Mutating a nanobody against the ArsR regulatory protein

The surface that this nanobody covered on its target, the ArsR regulatory protein from Burkholderiales, was built from helices, loops and strands. It presented an acidic turn at the end of one helix, with a largely nonpolar patch alongside. All the structures and outcomes here were computed rather than measured, so read each effect on binding as a prediction.

Target sequence: MEHATTQTASPRARPGAARAQRLQGSAGDLAVRVLKAMAHHERLVILCLLMDGELCVRDLERGVGMRQAALSQQLARLRAEDIVEADRQGRFMLYRIKTPQILAVVRALCSELAD

Starting nanobody: QVQLVESGGGLVQAGGSLRLSCAASGRGAFNLPMGWFRQAPGKEREIVGAIRGSSDTTYYADSVRGRVTISRDYAQNTVYLQMNSLKPEDTAVYYCAAIRSPSLWDSLLGGEGDYWGQGTQVTVSS

Predicted starting complex, target first:
Amino acid sequence: MEHATTQTASPRARPGAARAQRLQGSAGDLAVRVLKAMAHHERLVILCLLMDGELCVRDLERGVGMRQAALSQQLARLRAEDIVEADRQGRFMLYRIKTPQILAVVRALCSELAD
Amino acid sequence: QVQLVESGGGLVQAGGSLRLSCAASGRGAFNLPMGWFRQAPGKEREIVGAIRGSSDTTYYADSVRGRVTISRDYAQNTVYLQMNSLKPEDTAVYYCAAIRSPSLWDSLLGGEGDYWGQGTQVTVSS
Repeated sequence: MEHATTQTASPRARPGAARAQRLQGSAGDLAVRVLKAMAHHERLVILCLLMDGELCVRDLERGVGMRQAALSQQLARLRAEDIVEADRQGRFMLYRIKTPQILAVVRALCSELAD
Repeated sequence: QVQLVESGGGLVQAGGSLRLSCAASGRGAFNLPMGWFRQAPGKEREIVGAIRGSSDTTYYADSVRGRVTISRDYAQNTVYLQMNSLKPEDTAVYYCAAIRSPSLWDSLLGGEGDYWGQGTQVTVSS
């Protein structure tokens, strides 16, 4: 049984259904991977600190309150998942959130939960 | 690397309103803390106000408090300066500036920025 006429002609398109369809492929796999990388107490705090731009490791240590070895492990995890990126500036490694899309998610969480 | 472009300047009568835009582009340029500055002929450049990158937290200089609003469009990576009740004293070249790191916020408020636009002229006639 086919309902193509109803589907194609209706102005009542369902925005949620359209978005759900777009997430059934590789975009959905990426989204789940990003969420899993962010679902960790220390990594979320690191990302909240990075919302306003890049920070060096020392600034992150100070803000998160983690030992350097533990912080480095979390940063390596975030970098491997393409959540953050790092650039050298002189003697310092500076970290930042990699994409505006990731930033939008981090901002929503930090605004709702930490404010 | 990061580029800032101001727009929206022009001639306006006293009592009028004007909205300036500062569009940021380049790698790592999204949601940076940004400030608005102005320089009238023969005067030092002064801060008008600033906005943090990830929130609507703002700062306004006393000379414009109550008459300006700074806002951000995250999708367009653009910061706006809405100016109301304009006075001839508001005549100046207006600049936007950004900093790479939130640790530089106090420096930004003190007039230091990592990136600067080329400015847009605002002229308020009496």

Numbering is sequential along each chain and follows no antibody scheme. At the start, all three of the binder's variable loops (CDRs) touched the target. CDR1 lay against target residues Lys98 to Pro100 and Leu103, and also reached Asp52 and Glu85. CDR2 met target Met51 and Asp52, CDR3 ran along target Asp52 to Leu55, and the binder's framework Tyr74 rested on target Arg107. Each design made one mutation in the best binder so far, called the incumbent.

1. Phe30Gly removed a CDR1 ring that lay against target Lys98, Thr99, Pro100 and Leu103. With this mutation, predicted binding got far worse, and the starting design remained the incumbent. The variant could not be placed reliably on the target. The ring probably anchored CDR1 by burying nonpolar surface, which glycine, with no side chain, could not do.

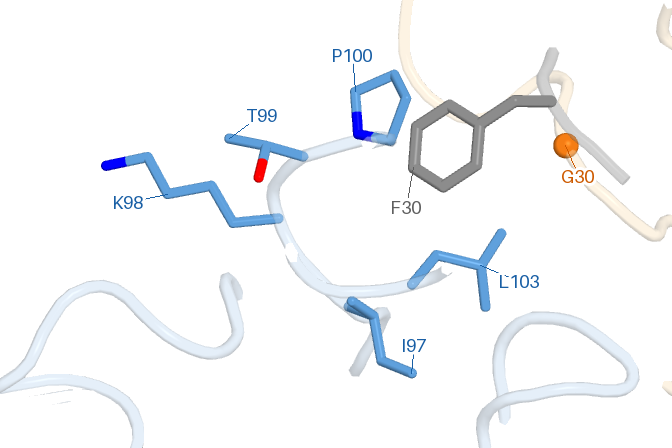
Phe30Gly beside target Ile97 to Pro100 and Leu103; close-ups show old side chains in gray, new ones in orange and target residues in blue. Throughout, dashed lines are the polar contacts of just the one model drawn; the discussion ignores those that don't recur across predictions.

2. Arg52Ile put a branched, nonpolar side chain in place of a CDR2 arginine that only grazed target Asp52. Modeling suggested that the binder lost much of its affinity, and the mutation was dropped. No dependable pose emerged. So light a contact hardly explained the loss, although arginine may have offered a favorable charge near the acidic turn or supported the shape of its own loop.

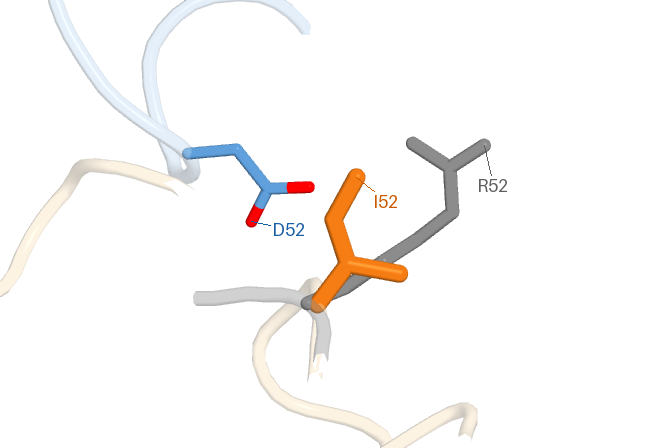
Arg52Ile laid onto the earlier design's pose, with target Asp52.

3. Arg100Ser shortened a CDR3 residue that held target Glu54 through packing, a salt bridge and a hydrogen bond between their backbones. Owing to this mutation, the modeled interaction was severely undermined, so arginine stayed. The variant's position on the target was uncertain. Serine could in principle keep a backbone bond, which suggested that the missing ingredients were arginine's reach and positive charge.

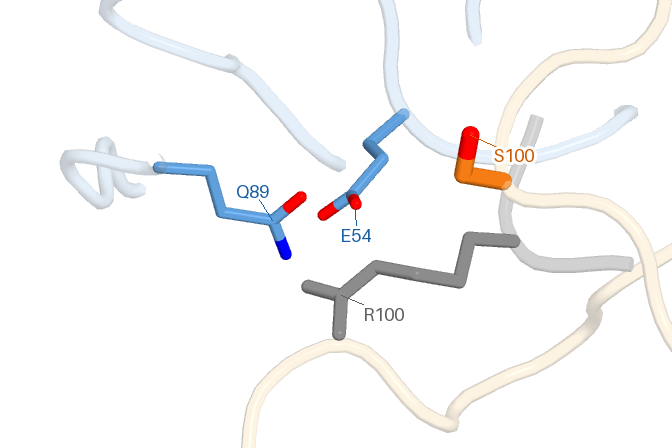
Arg100Ser with target Glu54 and Gln89.

4. Leu32Tyr introduced an aromatic ring in CDR1, where leucine had made only glancing contact with target Gly53. The model suggested that this enhanced recognition of the target, and the design became the incumbent. Tyr32 lay against target Glu54 and formed a hydrogen bond with it. The larger side chain probably spanned a gap that leucine had left, giving CDR1 a hold on a residue already engaged by CDR3.

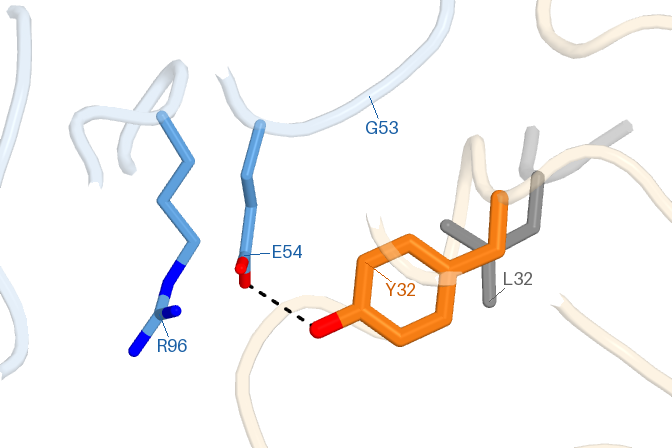
Leu32Tyr with target Gly53, Glu54 and Arg96.

5. Asn31Arg replaced a CDR1 asparagine that hydrogen-bonded to the backbone of target Leu50 and Met51 and touched Met51 and Leu103. In terms of predicted binding, the variant was badly impaired, and it was set aside. Modeling gave no trustworthy arrangement of the pair. A compact, neutral amide suits exposed backbone at close range, and the long, charged arginine probably could not fit the same site.

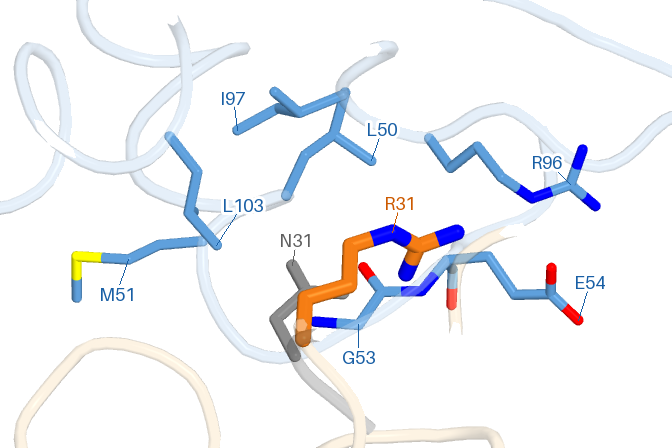
Asn31Arg with target residues including Leu50, Met51, Arg96 and Leu103.

6. Arg52Tyr placed an aromatic ring at the CDR2 position where arginine brushed target Asp52. The prediction was for much weaker binding than the incumbent's, so arginine was kept. There was no reliable pose to inspect. With neither isoleucine nor tyrosine able to substitute, arginine's charge or structural role seemed to matter more than its sparse contact implied.

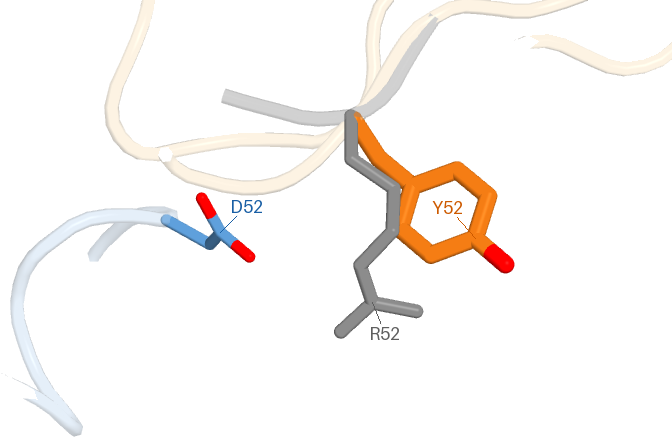
Arg52Tyr laid onto the earlier design's pose, with target Asp52.

7. Met34Val shortened a CDR1 residue that had no consistent contact with the target. When it came to this mutation, predicted binding got better, and the new incumbent carried Leu32Tyr+Met34Val. Val34 made no lasting contact either, so the interface did not explain the gain. This position usually points into a nanobody's core, where valine might have helped to settle CDR1.

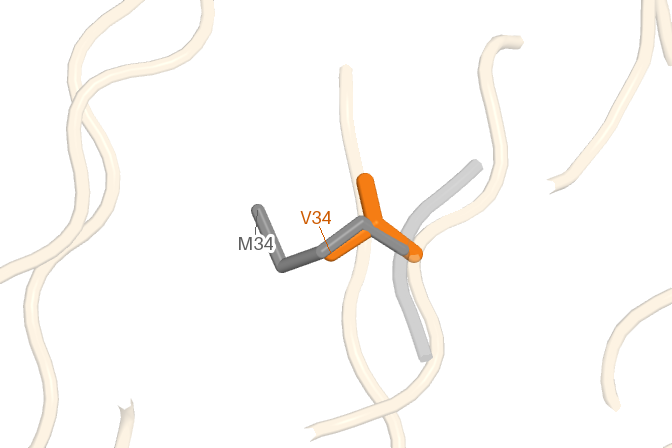
Met34Val, with no target residue close enough to be drawn.

8. Gly53Ala added a methyl group in CDR2, where the binder's glycine skimmed target Met51 and Asp52. Modeling suggested a large loss of affinity, and the incumbent stood. Ala53 rested on target Asp52, and binder Asp114 gained a hydrogen bond to target Gln89. However, binder Ser54 lost its backbone-to-backbone bond with target Met51, while binder Asn31 and Arg52 lost their packing on target Met51 and Asp52, respectively. Even a methyl group may have been enough to unseat the loop.

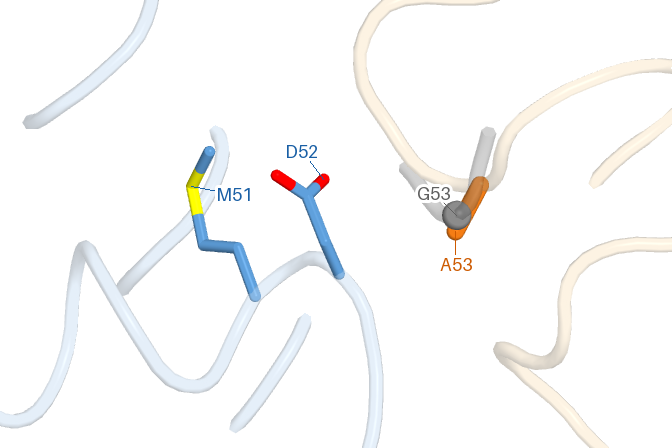
Gly53Ala with target Met51 and Asp52.

9. Ser54Gly removed a CDR2 side chain that touched target Met51 and Leu103 and hydrogen-bonded to the Met51 backbone. The serine's own backbone bonded to target Met51, Asp52 and Arg107. As a result of the mutation, the predicted interaction was reinforced, and the incumbent became Leu32Tyr+Met34Val+Ser54Gly. Gly54 kept those backbone bonds, binder Gly53 gained one to target Asp52, and binder Tyr74 reached target Leu103. Binder Asn31 and Arg52 gave up packing on target Met51 and Asp52. Glycine probably let the loop sit more snugly, repaying the lost contacts.

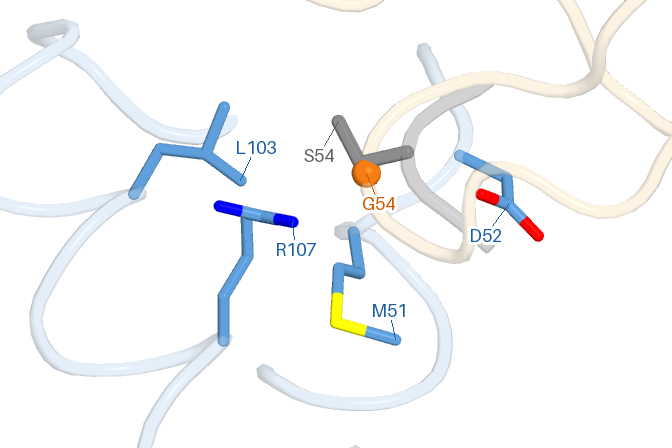
Ser54Gly with target Met51, Asp52, Leu103 and Arg107.

10. Gly53Arg put a long, positive side chain on a CDR2 residue whose backbone now bonded to target Asp52. The model suggested that this greatly hindered recognition, and glycine was retained. The variant found no convincing position on the target. Any attraction to the nearby aspartate was probably outweighed by a lack of room, as the alanine result had also implied.

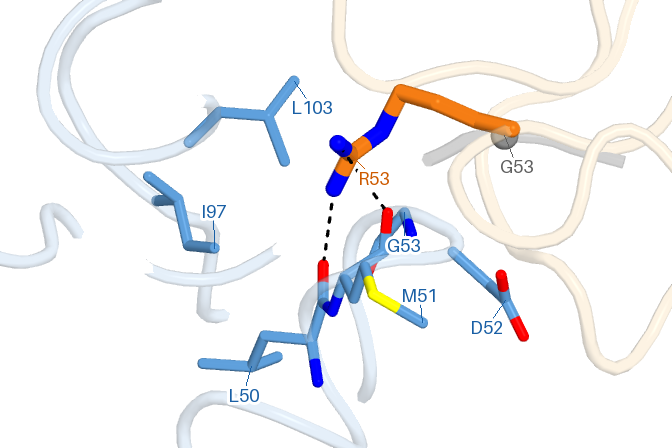
Gly53Arg with target Leu50 to Gly53, Ile97 and Leu103.

11. Gly54Thr added a branched side chain where the CDR2 backbone bonded to target Met51, Asp52 and Arg107. As for binding, the variant was predicted to be strongly impaired, and it was discarded. Thr54 pressed against target Met51, Leu103 and Arg107, but of its backbone bonds only the one to Asp52 survived. Although binder Asn31 regained its packing on target Met51, binder Gly53 and Ser55 each lost a hydrogen bond to target Asp52, and binder Asp56 lost its salt bridge to target Arg107. The added bulk apparently bought packing at the expense of the loop's polar network.

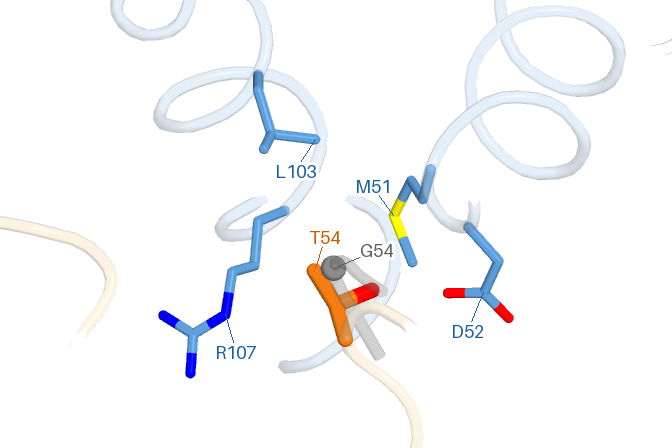
Gly54Thr with target Met51, Asp52, Leu103 and Arg107.

12. Pro33Gln exchanged a rigid CDR1 proline, in faint contact with target Asp52, for a flexible amide. Binding was predicted to weaken relative to the incumbent, which kept its place. Gln33 hydrogen-bonded to the backbone of target Asp52, but its neighbors suffered: binder Asn31 lost its bond to target Leu50, and binder Tyr32 let go of target Glu54. Proline probably served by holding those neighbors in position.

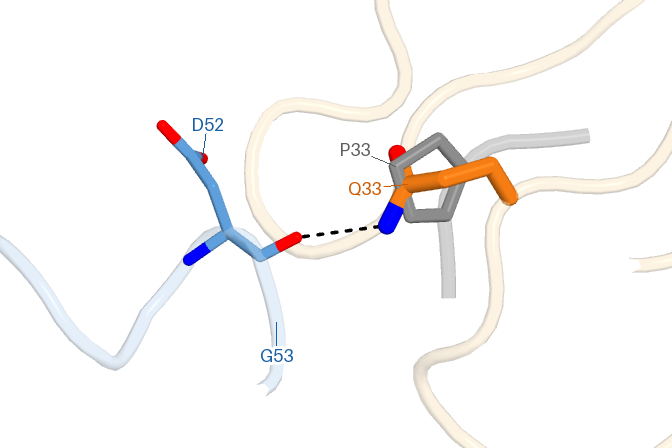
Pro33Gln with target Asp52 and Gly53.

13. Gly54Asp placed a carboxylate on the CDR2 residue whose backbone engaged target Met51, Asp52 and Arg107. In this case computed binding got far worse, and the mutation was not kept. Asp54 touched target Met51 and Asp52 and retained the backbone bond to the latter, but brought two negative charges together. Binder Arg52 gained packing on target Asp52, while binder Ser55 lost its bonds to that residue and binder Asp56 lost its salt bridge to target Arg107. Repulsion likely compounded the crowding inferred for threonine.

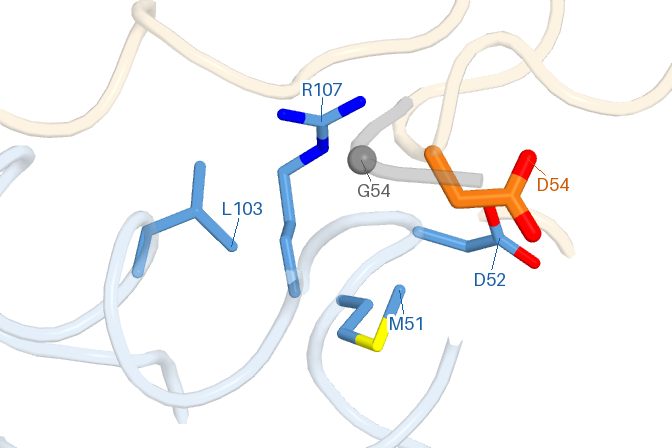
Gly54Asp with target Met51, Asp52, Leu103 and Arg107.

14. Asn31Asp put an acid of similar shape in place of the CDR1 amide that bonded to the backbone of target Leu50 and Met51 and touched Leu103. Modeling suggested that affinity fell sharply, so asparagine stayed. Asp31 traded those contacts for a salt bridge with target Arg96, and binder Tyr32 lost its hold on target Glu54. In CDR3, Arg100 moved away from target Arg96 and paired with target Asp87, and Ser101 leaned on target Glu54, but these gains did not compensate. Aspartate cannot donate hydrogen bonds to backbone carbonyls, so this site probably needed a donor as well as a compact shape.

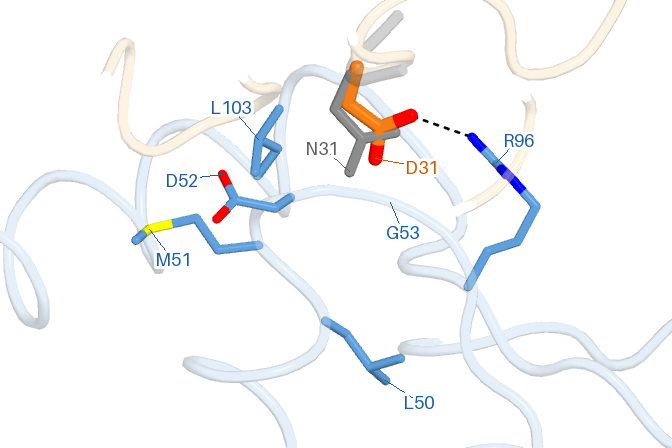
Asn31Asp with target Leu50 to Gly53, Arg96 and Leu103.

15. Tyr32Phe removed the hydroxyl from the CDR1 ring that lay against target Glu54 and hydrogen-bonded to it. The mutation left the predicted interaction essentially undisturbed, and the incumbent kept tyrosine. Phe32 still rested on target Glu54 without the hydrogen bond, and binder Arg27 gained a salt bridge with target Asp87. The earlier gain over leucine therefore seemed to owe more to the ring than to the hydroxyl.

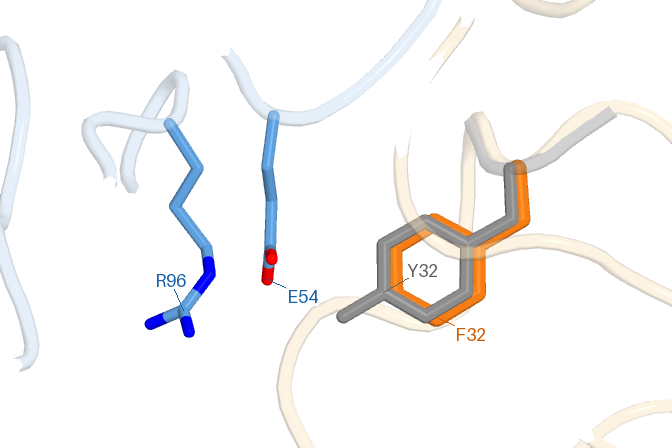
Tyr32Phe with target Glu54 and Arg96.

16. Ser55Arg enlarged a CDR2 residue that hydrogen-bonded to target Asp52 through both backbone and side chain. The model suggested that recognition was severely hindered, and serine was kept. Arg55 retained the backbone bond, formed a salt bridge with target Asp52, lay against target Met51 and Asp52, and bonded to the backbone of target Cys48. Meanwhile, binder Gly53 lost its bond to target Asp52, and binder Asn31 came away from target Leu103. Accommodating arginine may have disturbed the close fit of both loops, despite its attractive new contacts.

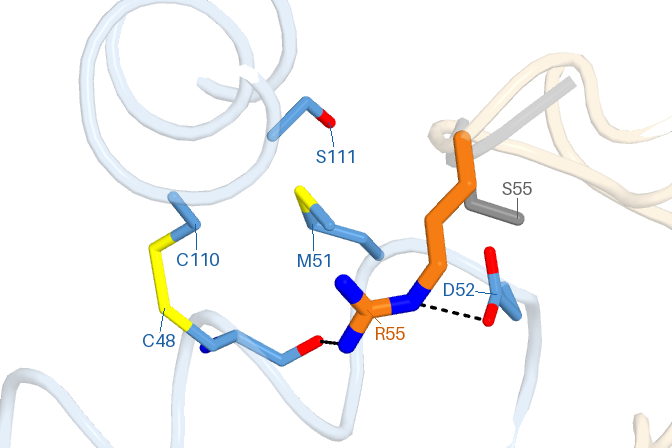
Ser55Arg with target Cys48, Met51, Asp52, Cys110 and Ser111.

17. Arg27His changed a CDR1 arginine that formed a salt bridge with target Glu85 but also sat near the positive target Arg96. In predicted binding, the variant was about unchanged, and it did not replace the incumbent. His27 hydrogen-bonded to target Glu85 without the close approach of like charges. Losing the salt bridge and relieving the repulsion may have roughly canceled out.

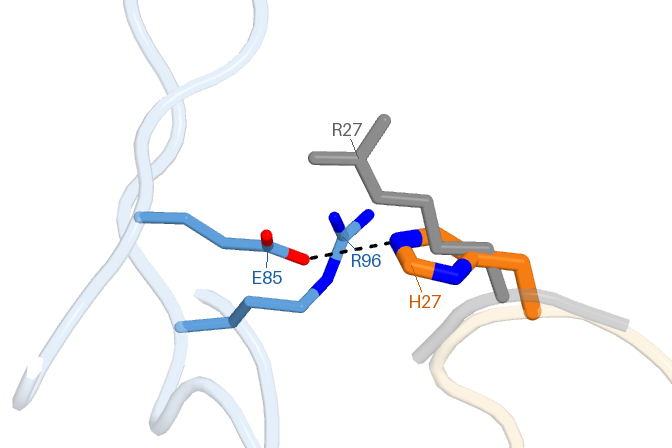
Arg27His with target Glu85 and Arg96.

18. Gly53Phe placed a large nonpolar ring on the CDR2 glycine whose backbone bonded to target Asp52. The computed verdict was much weaker binding than the incumbent's, so glycine remained. The complex could not be modeled with confidence. Small, charged and aromatic replacements had all fared badly here, suggesting either a very tight space or a backbone shape that only glycine adopts easily.

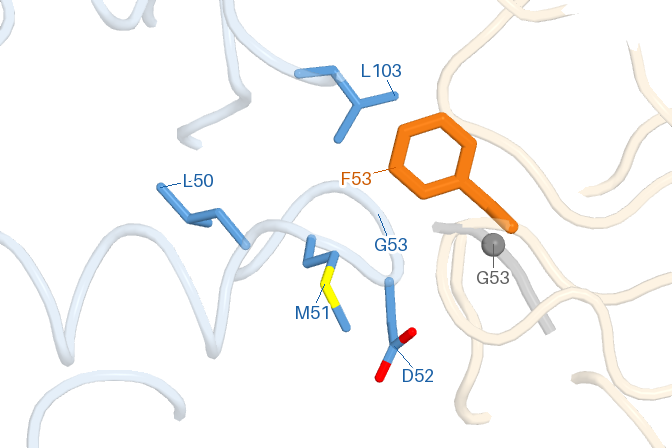
Gly53Phe with target Leu50 to Gly53 and Leu103.

The best design overall was Leu32Tyr+Met34Val+Ser54Gly. It was predicted to bind far better than the starting nanobody, and its interface was modeled with confidence.

Final nanobody: QVQLVESGGGLVQAGGSLRLSCAASGRGAFNYPVGWFRQAPGKEREIVGAIRGGSDTTYYADSVRGRVTISRDYAQNTVYLQMNSLKPEDTAVYYCAAIRSPSLWDSLLGGEGDYWGQGTQVTVSS

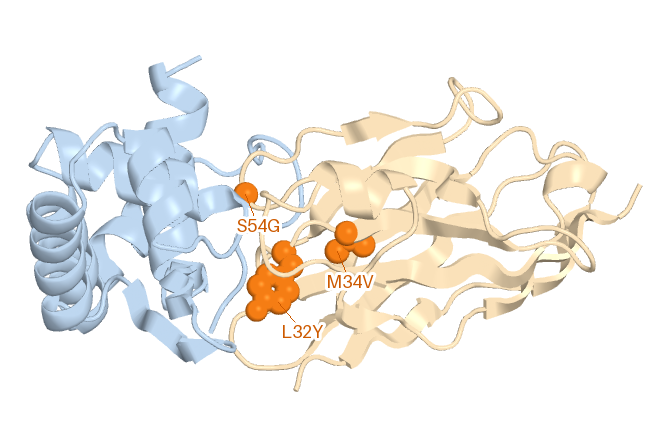
The whole final complex, with the target in pale blue, the binder in pale orange and the side chains that differ from the start as orange spheres.

Taken together, the predictions favored a binder that fitted closely around target Leu50 to Leu55 while covering the patch near target Leu103. In CDR1, that meant Phe30 on the nonpolar patch, the small amide of Asn31 against the target backbone, and an aromatic ring at position 32 against target Glu54. Binder Pro33 and Val34 were preferred too, perhaps as supports for the loop, while position 27 accepted arginine or histidine.

In CDR2, the predictions favored glycine at positions 53 and 54 and a small hydroxyl at Ser55, allowing hydrogen bonds to target Met51, Asp52 and Arg107. They also favored keeping binder Arg52, for reasons its contacts left unclear. In CDR3, they favored the long, positive Arg100 opposite target Glu54. Binder Asp56 and Tyr74 engaged target Arg107, and binder Ser101 and Pro102 lined the acidic turn, though none of these was varied. The changes to avoid, by these predictions, were stripping the side chains from binder Phe30 or Arg100, putting either charge at position 31, and adding bulk at positions 53 to 55, even when it offered a salt bridge.